The starting design is a 123-residue nanobody that sits against a DUF6968 domain-containing protein from Alphaproteobacteria, mainly through its CDR2 and CDR3 loops. All structures and binding outcomes here are computed predictions, not laboratory measurements.

Target: MAVSFVQRTFSVDGAEVTCRFFLPEPEQGGHFQCRYEIAWPEGSRFRKAYAVDEVQALLLAMQMAHAELLSERENNGRQVLWLDQRSLGLPIANSIRDLDPGSSF

Starting binder: EVQLVESGGGLVQPGGSLTLSCAASGFTIEDNLMAWYRQAPGKKRELVAGITFADLKKYMDSVKGRFTISRDNAKNSVYLQMNSLRAEDTAVYYCATSLPINTLDFNVDPDLWGQGTLVTVSS

This is the structural model for those sequences.
């Protein structure tokens, strides 16, 4: 039984969608992974980020989750909100910052 | 053994079209940013188009509206549809990615490259 250490709930077309991040874990070779789950209405999806340390793995996992949420907006026309606003309050990769210009991270 | 293998290059007239393909082996592309770069003789290699694992896409300004990047995870492949080709598009085109560390930033230099496929746009 895996317990997330942090999470956030979004609204996706009016449905609650919870994104859960798990503690970063060491891997062979000195790298780290951070697993996350997005509980989509059509079914939960798990993914992981691979990075050189725990902090990078967590930040990248949050950036990856952010990218998935923005992709639903851009590619599938879904309304994706956090606290009734379009900015999702997650770290954002520089290359896609234009898709959430209100992001502070 | 991890590899990227490009195909689909060739000679085409201005205004013509080509589809480039990039087949990945030894890893699955599902979780990776994949990109097309090009290099003309005597010039620096430049990013043409990129696609994140989440199907968010970016294009260099001179190819917007003419080129389309896509991915097919079931075929473990990435494509570049090139339309309205111009002489300035003549270059060797490379498929690239970073492993094993994920990235969402197209400005980070890739560390796995294909051999390239030549596109020549000439009258």
């Amino acid at each position: 039984m895996a317990v997330s250490f942090v999470q956030r709930t979004f609204s996706v077309d009016g449905a609650e969608v919870t994104c859960r991040f798990f503690l970063p874990e060491p891997e062979q070779g000195g790298h780290f992974q951070c697993r996350y789950e997005i509980a989509w209405p059509e079914g939960s999806r798990f993914r992981k980020a691979y990075a050189v340390d725990e902090v990078q793995a967590l930040l990248l996992a949050m950036q990856m989750a952010h990218a998935e949420l923005l992709s639903e907006r851009e590619n599938n026309g879904r309304q994706v909100l956090w606290l009734d606003q379009r900015s999702l309050g997650l770290p954002i990769a520089n290359s896609i910052r234009d898709l959430d210009p209100g992001s502070s991270f | 053994e991890v590899q990227l293998v490009e195909s689909g290059g060739g000679l085409v007239q201005p205004g013509g079209s080509l589809t480039l393909s990039c087949a990945a082996s030894g890893f699955t592309i599902e979780d990776n940013l994949m990109a097309w770069y090009r290099q003309a003789p005597g010039k620096k290699r430049e990013l043409v188009a990129g696609i994140t694992f989440a199907d968010l896409k970016k294009y260099m300004d001179s190819v917007k509206g003419r080129f389309t990047i896509s991915r097919d995870n079931a075929k473990n492949s990435v494509y570049l549809q090139m339309n309205s080709l111009r002489a300035e598009d003549t270059a060797v085109y490379y498929c690239a990615t970073s492993l094993p560390i994920n990235t969402l930033d197209f400005n980070v230099d890739p560390d796995l490259w294909g051999q390239g496929t030549l596109v020549t746009v000439s009258s």

Numbering runs sequentially along each chain, not by an antibody scheme. In CDR2, binder F53, A54, D55 and L56 lie along the target helix that carries M64 to N75. In CDR3, binder I101 and N102 meet the strand around target Y50, L104 rests on the helix, and D105 and F106 reach the loop around target S95. From CDR1, binder D31 forms a salt bridge with target R47.

## Mutant 1: F53D

Binder F53 rests against target R47, M64 and E68. Would F53D tighten or loosen the predicted grip on the target?

Result: Loosen it. The aspartate pairs with target R47, but binder D31 loses its own salt bridge there, and the ring's packing is gone. Trading one charge pair for another probably cannot repay that loss.

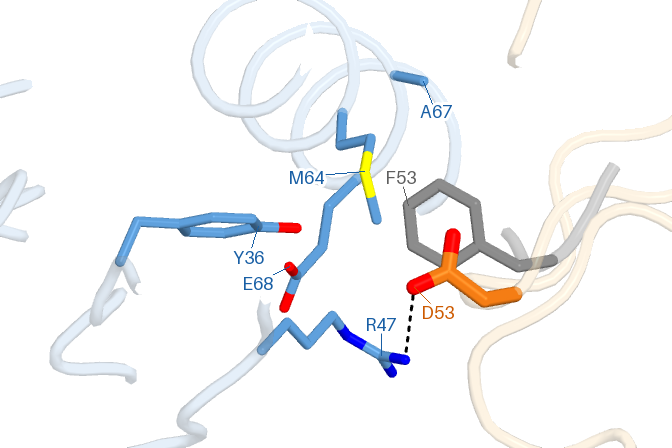
F53D near target R47, M64 and E68, with the old side chain gray, the new one orange and target residues blue. Dashes in these pictures mark polar contacts in a single prediction; a bond that most other predictions lack is treated as absent in the text.

## Mutant 2: L56V

Binder L56 nestles among target A67, L70, S71, E74, I96 and L99. How does L56V rate as a change to predicted binding?

Result: Very harmful, most likely. The mutant cannot be placed reliably on the target, so its contacts are unknown. Valine, shorter and branched nearer the backbone, may fail to fill this largely hydrophobic pocket.

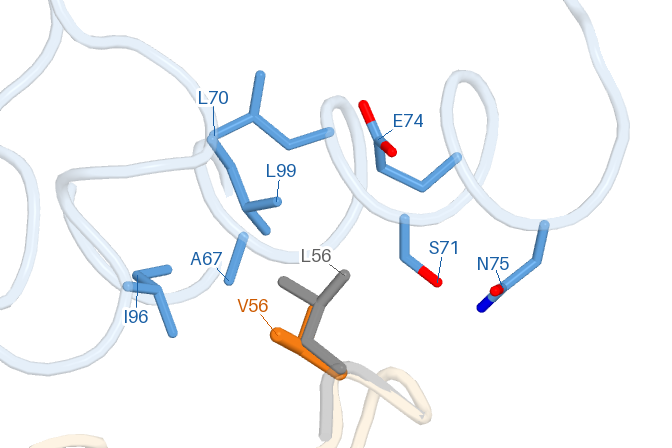
L56V beside target A67, L70, I96 and L99.

## Mutant 3: E30D+A54G

Binder E30 grazes target R47, while binder A54 lies against target A67 and E68 and hydrogen-bonds through its backbone to S71. What is the expected binding outcome of E30D+A54G?

Result: Probably much diminished binding. No dependable bound arrangement emerges. Glycine removes a packing methyl group and may loosen CDR2, but neither mutation is tested alone.

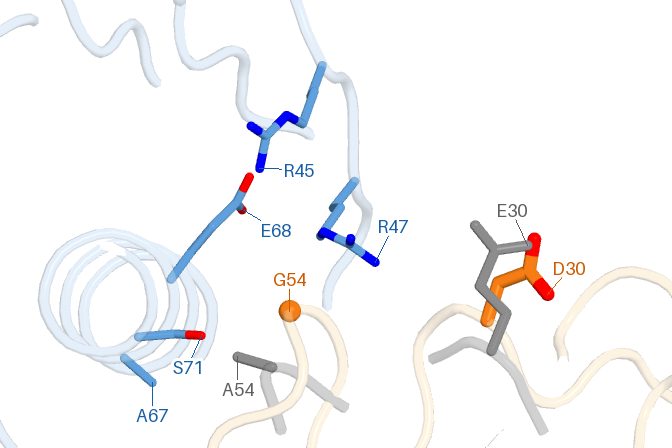
E30D+A54G with target R47, A67, E68 and S71.

## Mutant 4: K58D

Binder K58, in CDR2, only brushes target S95. Would K58D tighten or loosen the modelled grip?

Result: Neither, likely. Aspartate makes the same marginal contact, which may be why reversing the charge matters little. The starting sequence remains the working design.

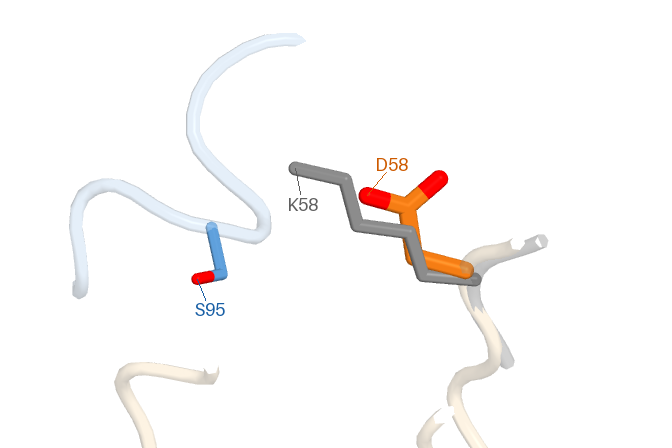
K58D near target S95.

## Mutant 5: N102M+D105T

Binder N102 hydrogen-bonds to the backbone of target Y50 through both its backbone and side chain, and touches target L60 and M64. Binder D105 hydrogen-bonds to target S95. How does N102M+D105T rate for predicted binding?

Result: Severely harmful, most likely. The binder's placement becomes uncertain. Methionine cannot reproduce the amide's hydrogen bonding and threonine has less reach than aspartate, so either could be responsible.

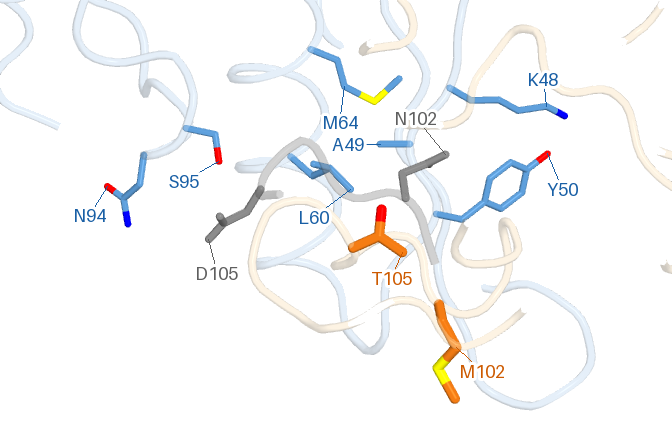
N102M+D105T laid onto the earlier design's pose, with target Y50, L60, M64 and S95.

## Mutant 6: P100L+D105H

In CDR3, binder P100 skims target H31 and Y50, and binder D105 bonds to target S95. What binding outcome is expected of P100L+D105H?

Result: Probably far weaker binding. The leucine only grazes target H31, while the histidine hydrogen-bonds to target Q63 and leans on A93. Binder N102 loses its backbone pairing with target Y50, suggesting that the two mutations together unsettle CDR3.

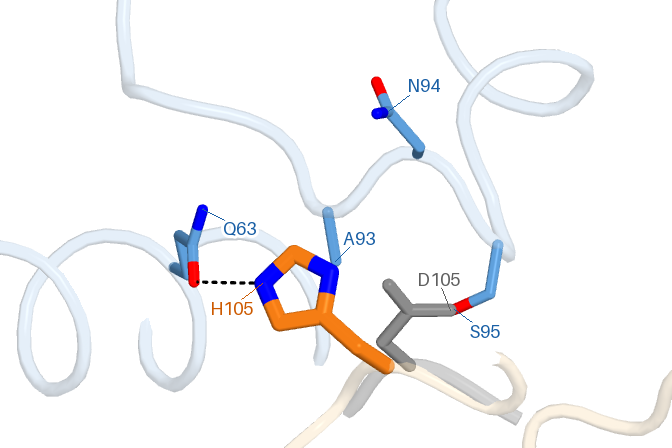
D105H among target Q63, A93, N94 and S95.

## Mutant 7: D55G

The backbone of binder D55 hydrogen-bonds to target N75. Would D55G tighten or loosen the computed grip?

Result: Loosen it. Glycine hardly reaches target N75, and binder D105 also loses its bond to target S95. Even a backbone bond needs a well-positioned loop, and glycine may allow too much movement.

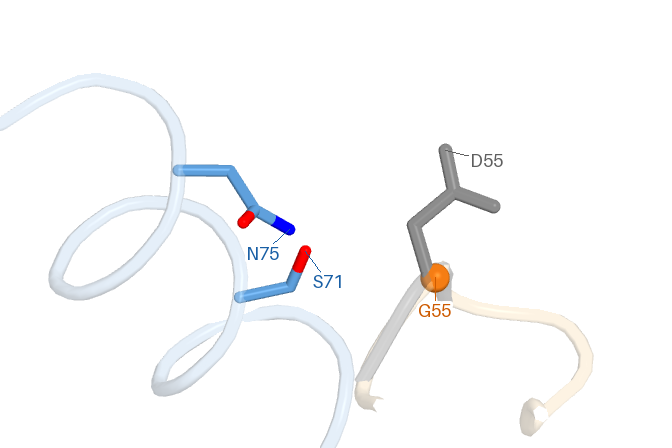
D55G beside target S71 and N75.

## Mutant 8: L56S

Binder L56 occupies the pocket between the target helix and target I96 and L99. How does L56S rate as a change to modelled binding?

Result: Very harmful, most likely. Serine keeps only faint contact with target I96 and L99, and binder D55 loses its bond to target N75. Since valine also fares badly, the pocket seems to need leucine's reach and shape, beyond mere hydrophobicity.

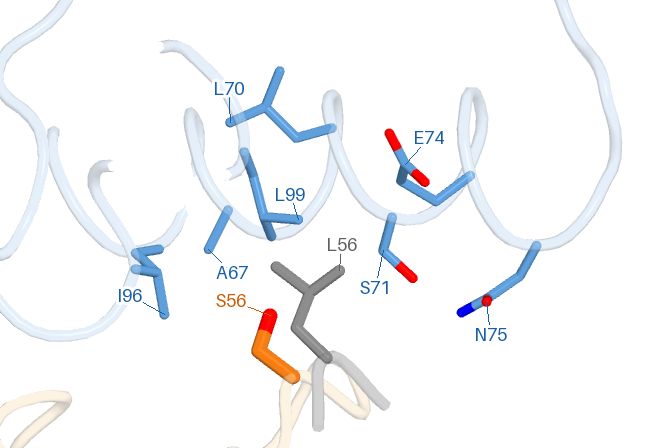
L56S with target A67, L70, N75, I96 and L99.

## Mutant 9: P110Y

Binder P110, late in CDR3, makes no consistent target contact. What is the expected binding outcome of P110Y?

Result: Probably improved binding. Tyrosine makes no consistent contact either, but binder D105 gains hydrogen bonds to the backbone of target N94 and S95. Replacing the proline may help indirectly, by letting CDR3 settle differently. P110Y joins the working design.

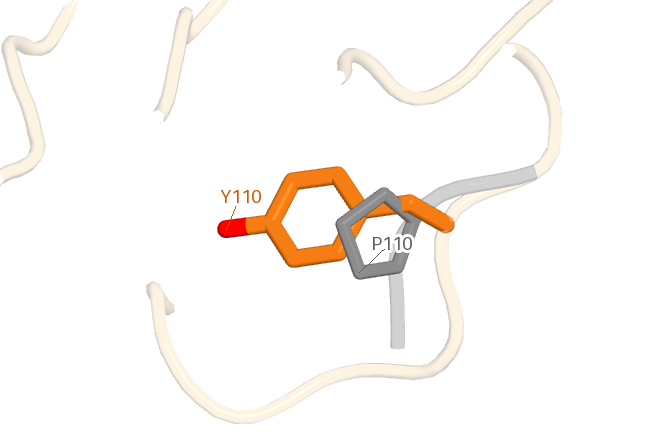
P110Y, with no target residue close enough to draw.

## Mutant 10: K58R

In the new working design, binder K58 has no lasting contact with the target. Would K58R tighten or loosen the predicted grip?

Result: Tighten it. Arginine hydrogen-bonds to the backbone of target S95, lies against I96 and forms a salt bridge with D98. Its broad guanidinium group plausibly engages partners that lysine and aspartate miss. K58R is carried forward.

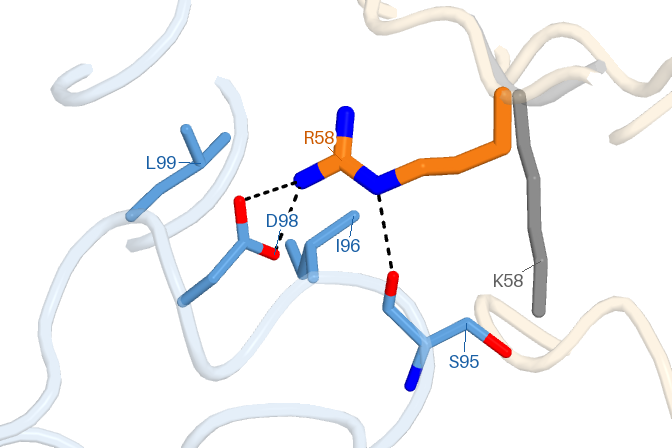
K58R with target S95, I96, D98 and L99.

## Mutant 11: F53M+D105L

Binder F53 covers target R47, M64 and E68. Binder D105 now touches target A93 and hydrogen-bonds to N94 and S95. How does F53M+D105L rate for computed binding?

Result: Strongly harmful, most likely. The binder shifts on the target. Methionine keeps target R47 and M64 but loses E68, the leucine's backbone bonds to target H31, and binder A54 loses its helix contacts. Leucine's lack of a polar tip may contribute, as may the missing ring.

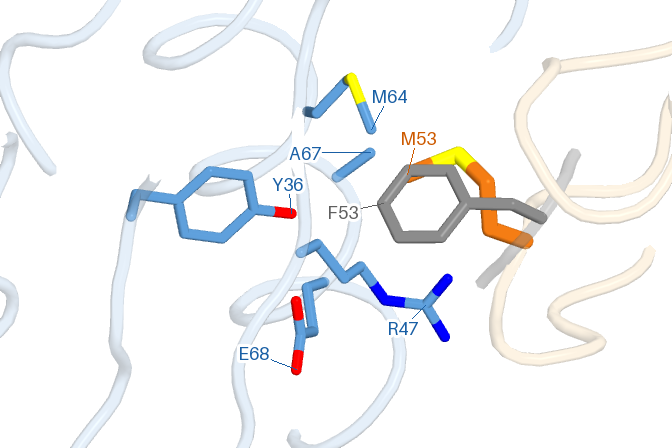
F53M near target R47, M64 and E68.

## Mutant 12: D55T+P100W

Binder D55 bonds through its backbone to target N75, and binder P100 now rests on target H31. What binding outcome is expected of D55T+P100W?

Result: Probably unchanged binding. Threonine, unlike glycine, preserves the backbone bond, suggesting that charge is not essential here. Tryptophan merely skims target H31, Y50 and A51, and binder I101 loses some packing. Neither mutation is kept.

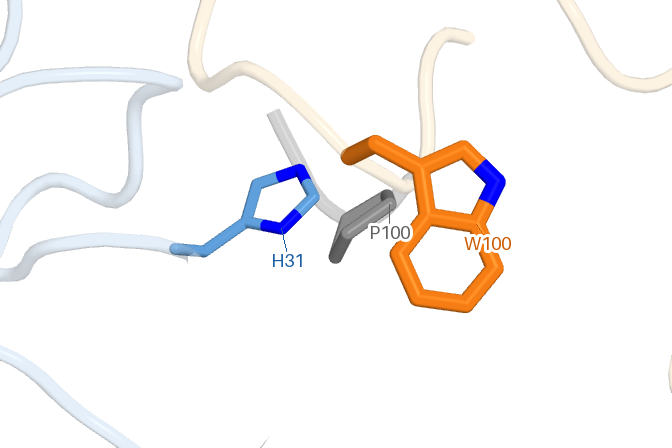
P100W beside target H31.

## Mutant 13: R58G+D105E

Binder R58 engages target S95, I96 and D98, while binder D105 holds target A93, N94 and S95. Would R58G+D105E tighten or loosen the modelled grip?

Result: Tighten it. Glycine gives up the arginine's contacts and glutamate keeps the same partners as aspartate, so the contacts do not explain the gain. Both mutations enter the working design.

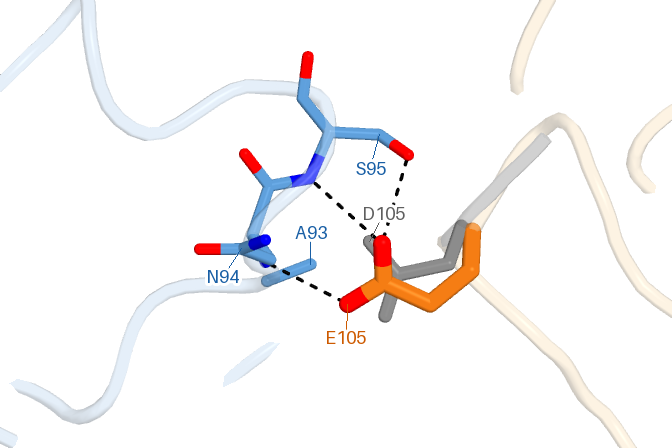
D105E with target A93, N94 and S95.

## Mutant 14: E105D

Binder E105 lies against target A93 and N94 and hydrogen-bonds to N94 and S95. With binder G58 retained, how does E105D rate for predicted binding?

Result: Harmful, most likely. The partners are again unchanged, but this reversal isolates position 105 and favors glutamate in this background. Its extra methylene may allow the same bonds with less strain. Binder E105 stays.

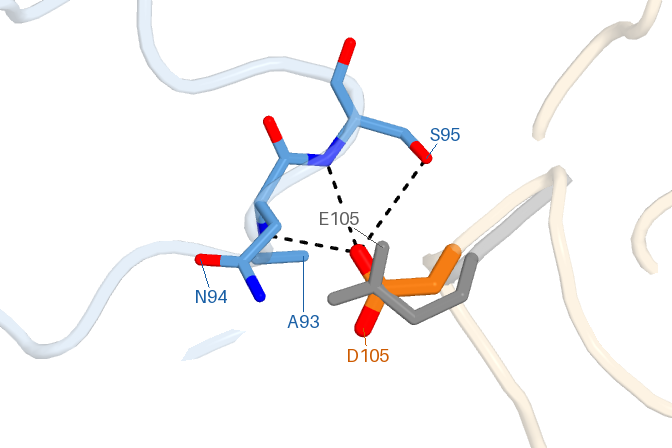
E105D with target A93, N94 and S95.

## Mutant 15: F106L

Binder F106 presses on target S95 and I96, and its backbone hydrogen-bonds to S95. What is the expected binding outcome of F106L?

Result: Probably greatly diminished binding. The backbone bond survives, but the packing disappears. Leucine apparently cannot cover this target loop as the broad aromatic ring does.

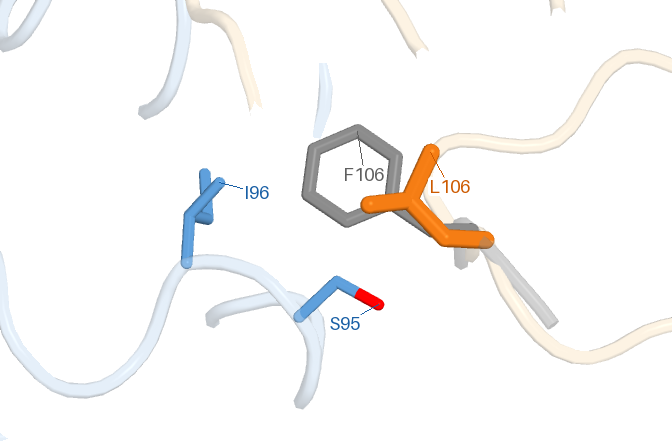
F106L beside target S95 and I96.

## Mutant 16: I101P

Binder I101 sits against target H31, Y50, A51 and V52. Would I101P tighten or loosen the predicted grip?

Result: Neither, likely. Proline retains only target Y50, which binder P100 now also meets, and binder N102 loses its hydrogen bonds to that residue. The contacts leave unclear why these losses cost so little. I101P is not kept.

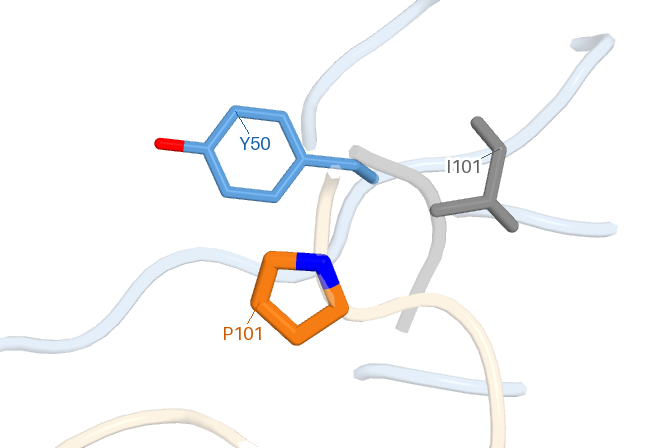
I101P near target Y50, with the old binder laid onto the new pose.

## What the target wants

The best design overall is mutant 13, which differs from the start by K58G+D105E+P110Y. Its predicted binding is far better than the start's, and its interface is modelled with confidence.

Final binder: EVQLVESGGGLVQPGGSLTLSCAASGFTIEDNLMAWYRQAPGKKRELVAGITFADLKGYMDSVKGRFTISRDNAKNSVYLQMNSLRAEDTAVYYCATSLPINTLEFNVDYDLWGQGTLVTVSS

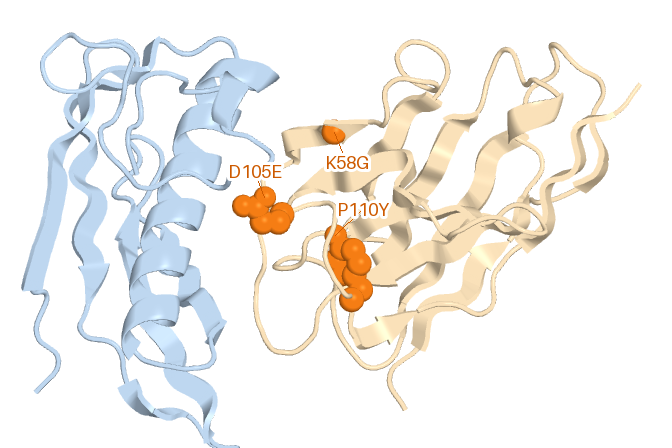
The final complex, with the target pale blue, the binder pale orange and side chains that differ from the start as orange spheres.

The predictions favor a binder anchored by hydrophobic side chains: F53 over target R47 and M64, L56 in the pocket beside the helix, and F106 against target S95 and I96. Binder A54 and L104 add packing along the helix, though neither is varied alone. At binder position 105 they favor an acidic side chain, preferably glutamate, bonded to the target loop, and at 110 tyrosine over proline.

Binder positions 58 and 101 look more tolerant: arginine at 58 helps but is dispensable when glutamate occupies 105. Asparagine is the cautious choice at binder 102, although its bonds to target Y50 can be lost without clear cost. The predictions argue against smaller side chains at binder 56 and 106, aspartate at 53 and glycine at 55. On evidence from paired mutations only, they also disfavor glycine at 54 and non-acidic residues at 105.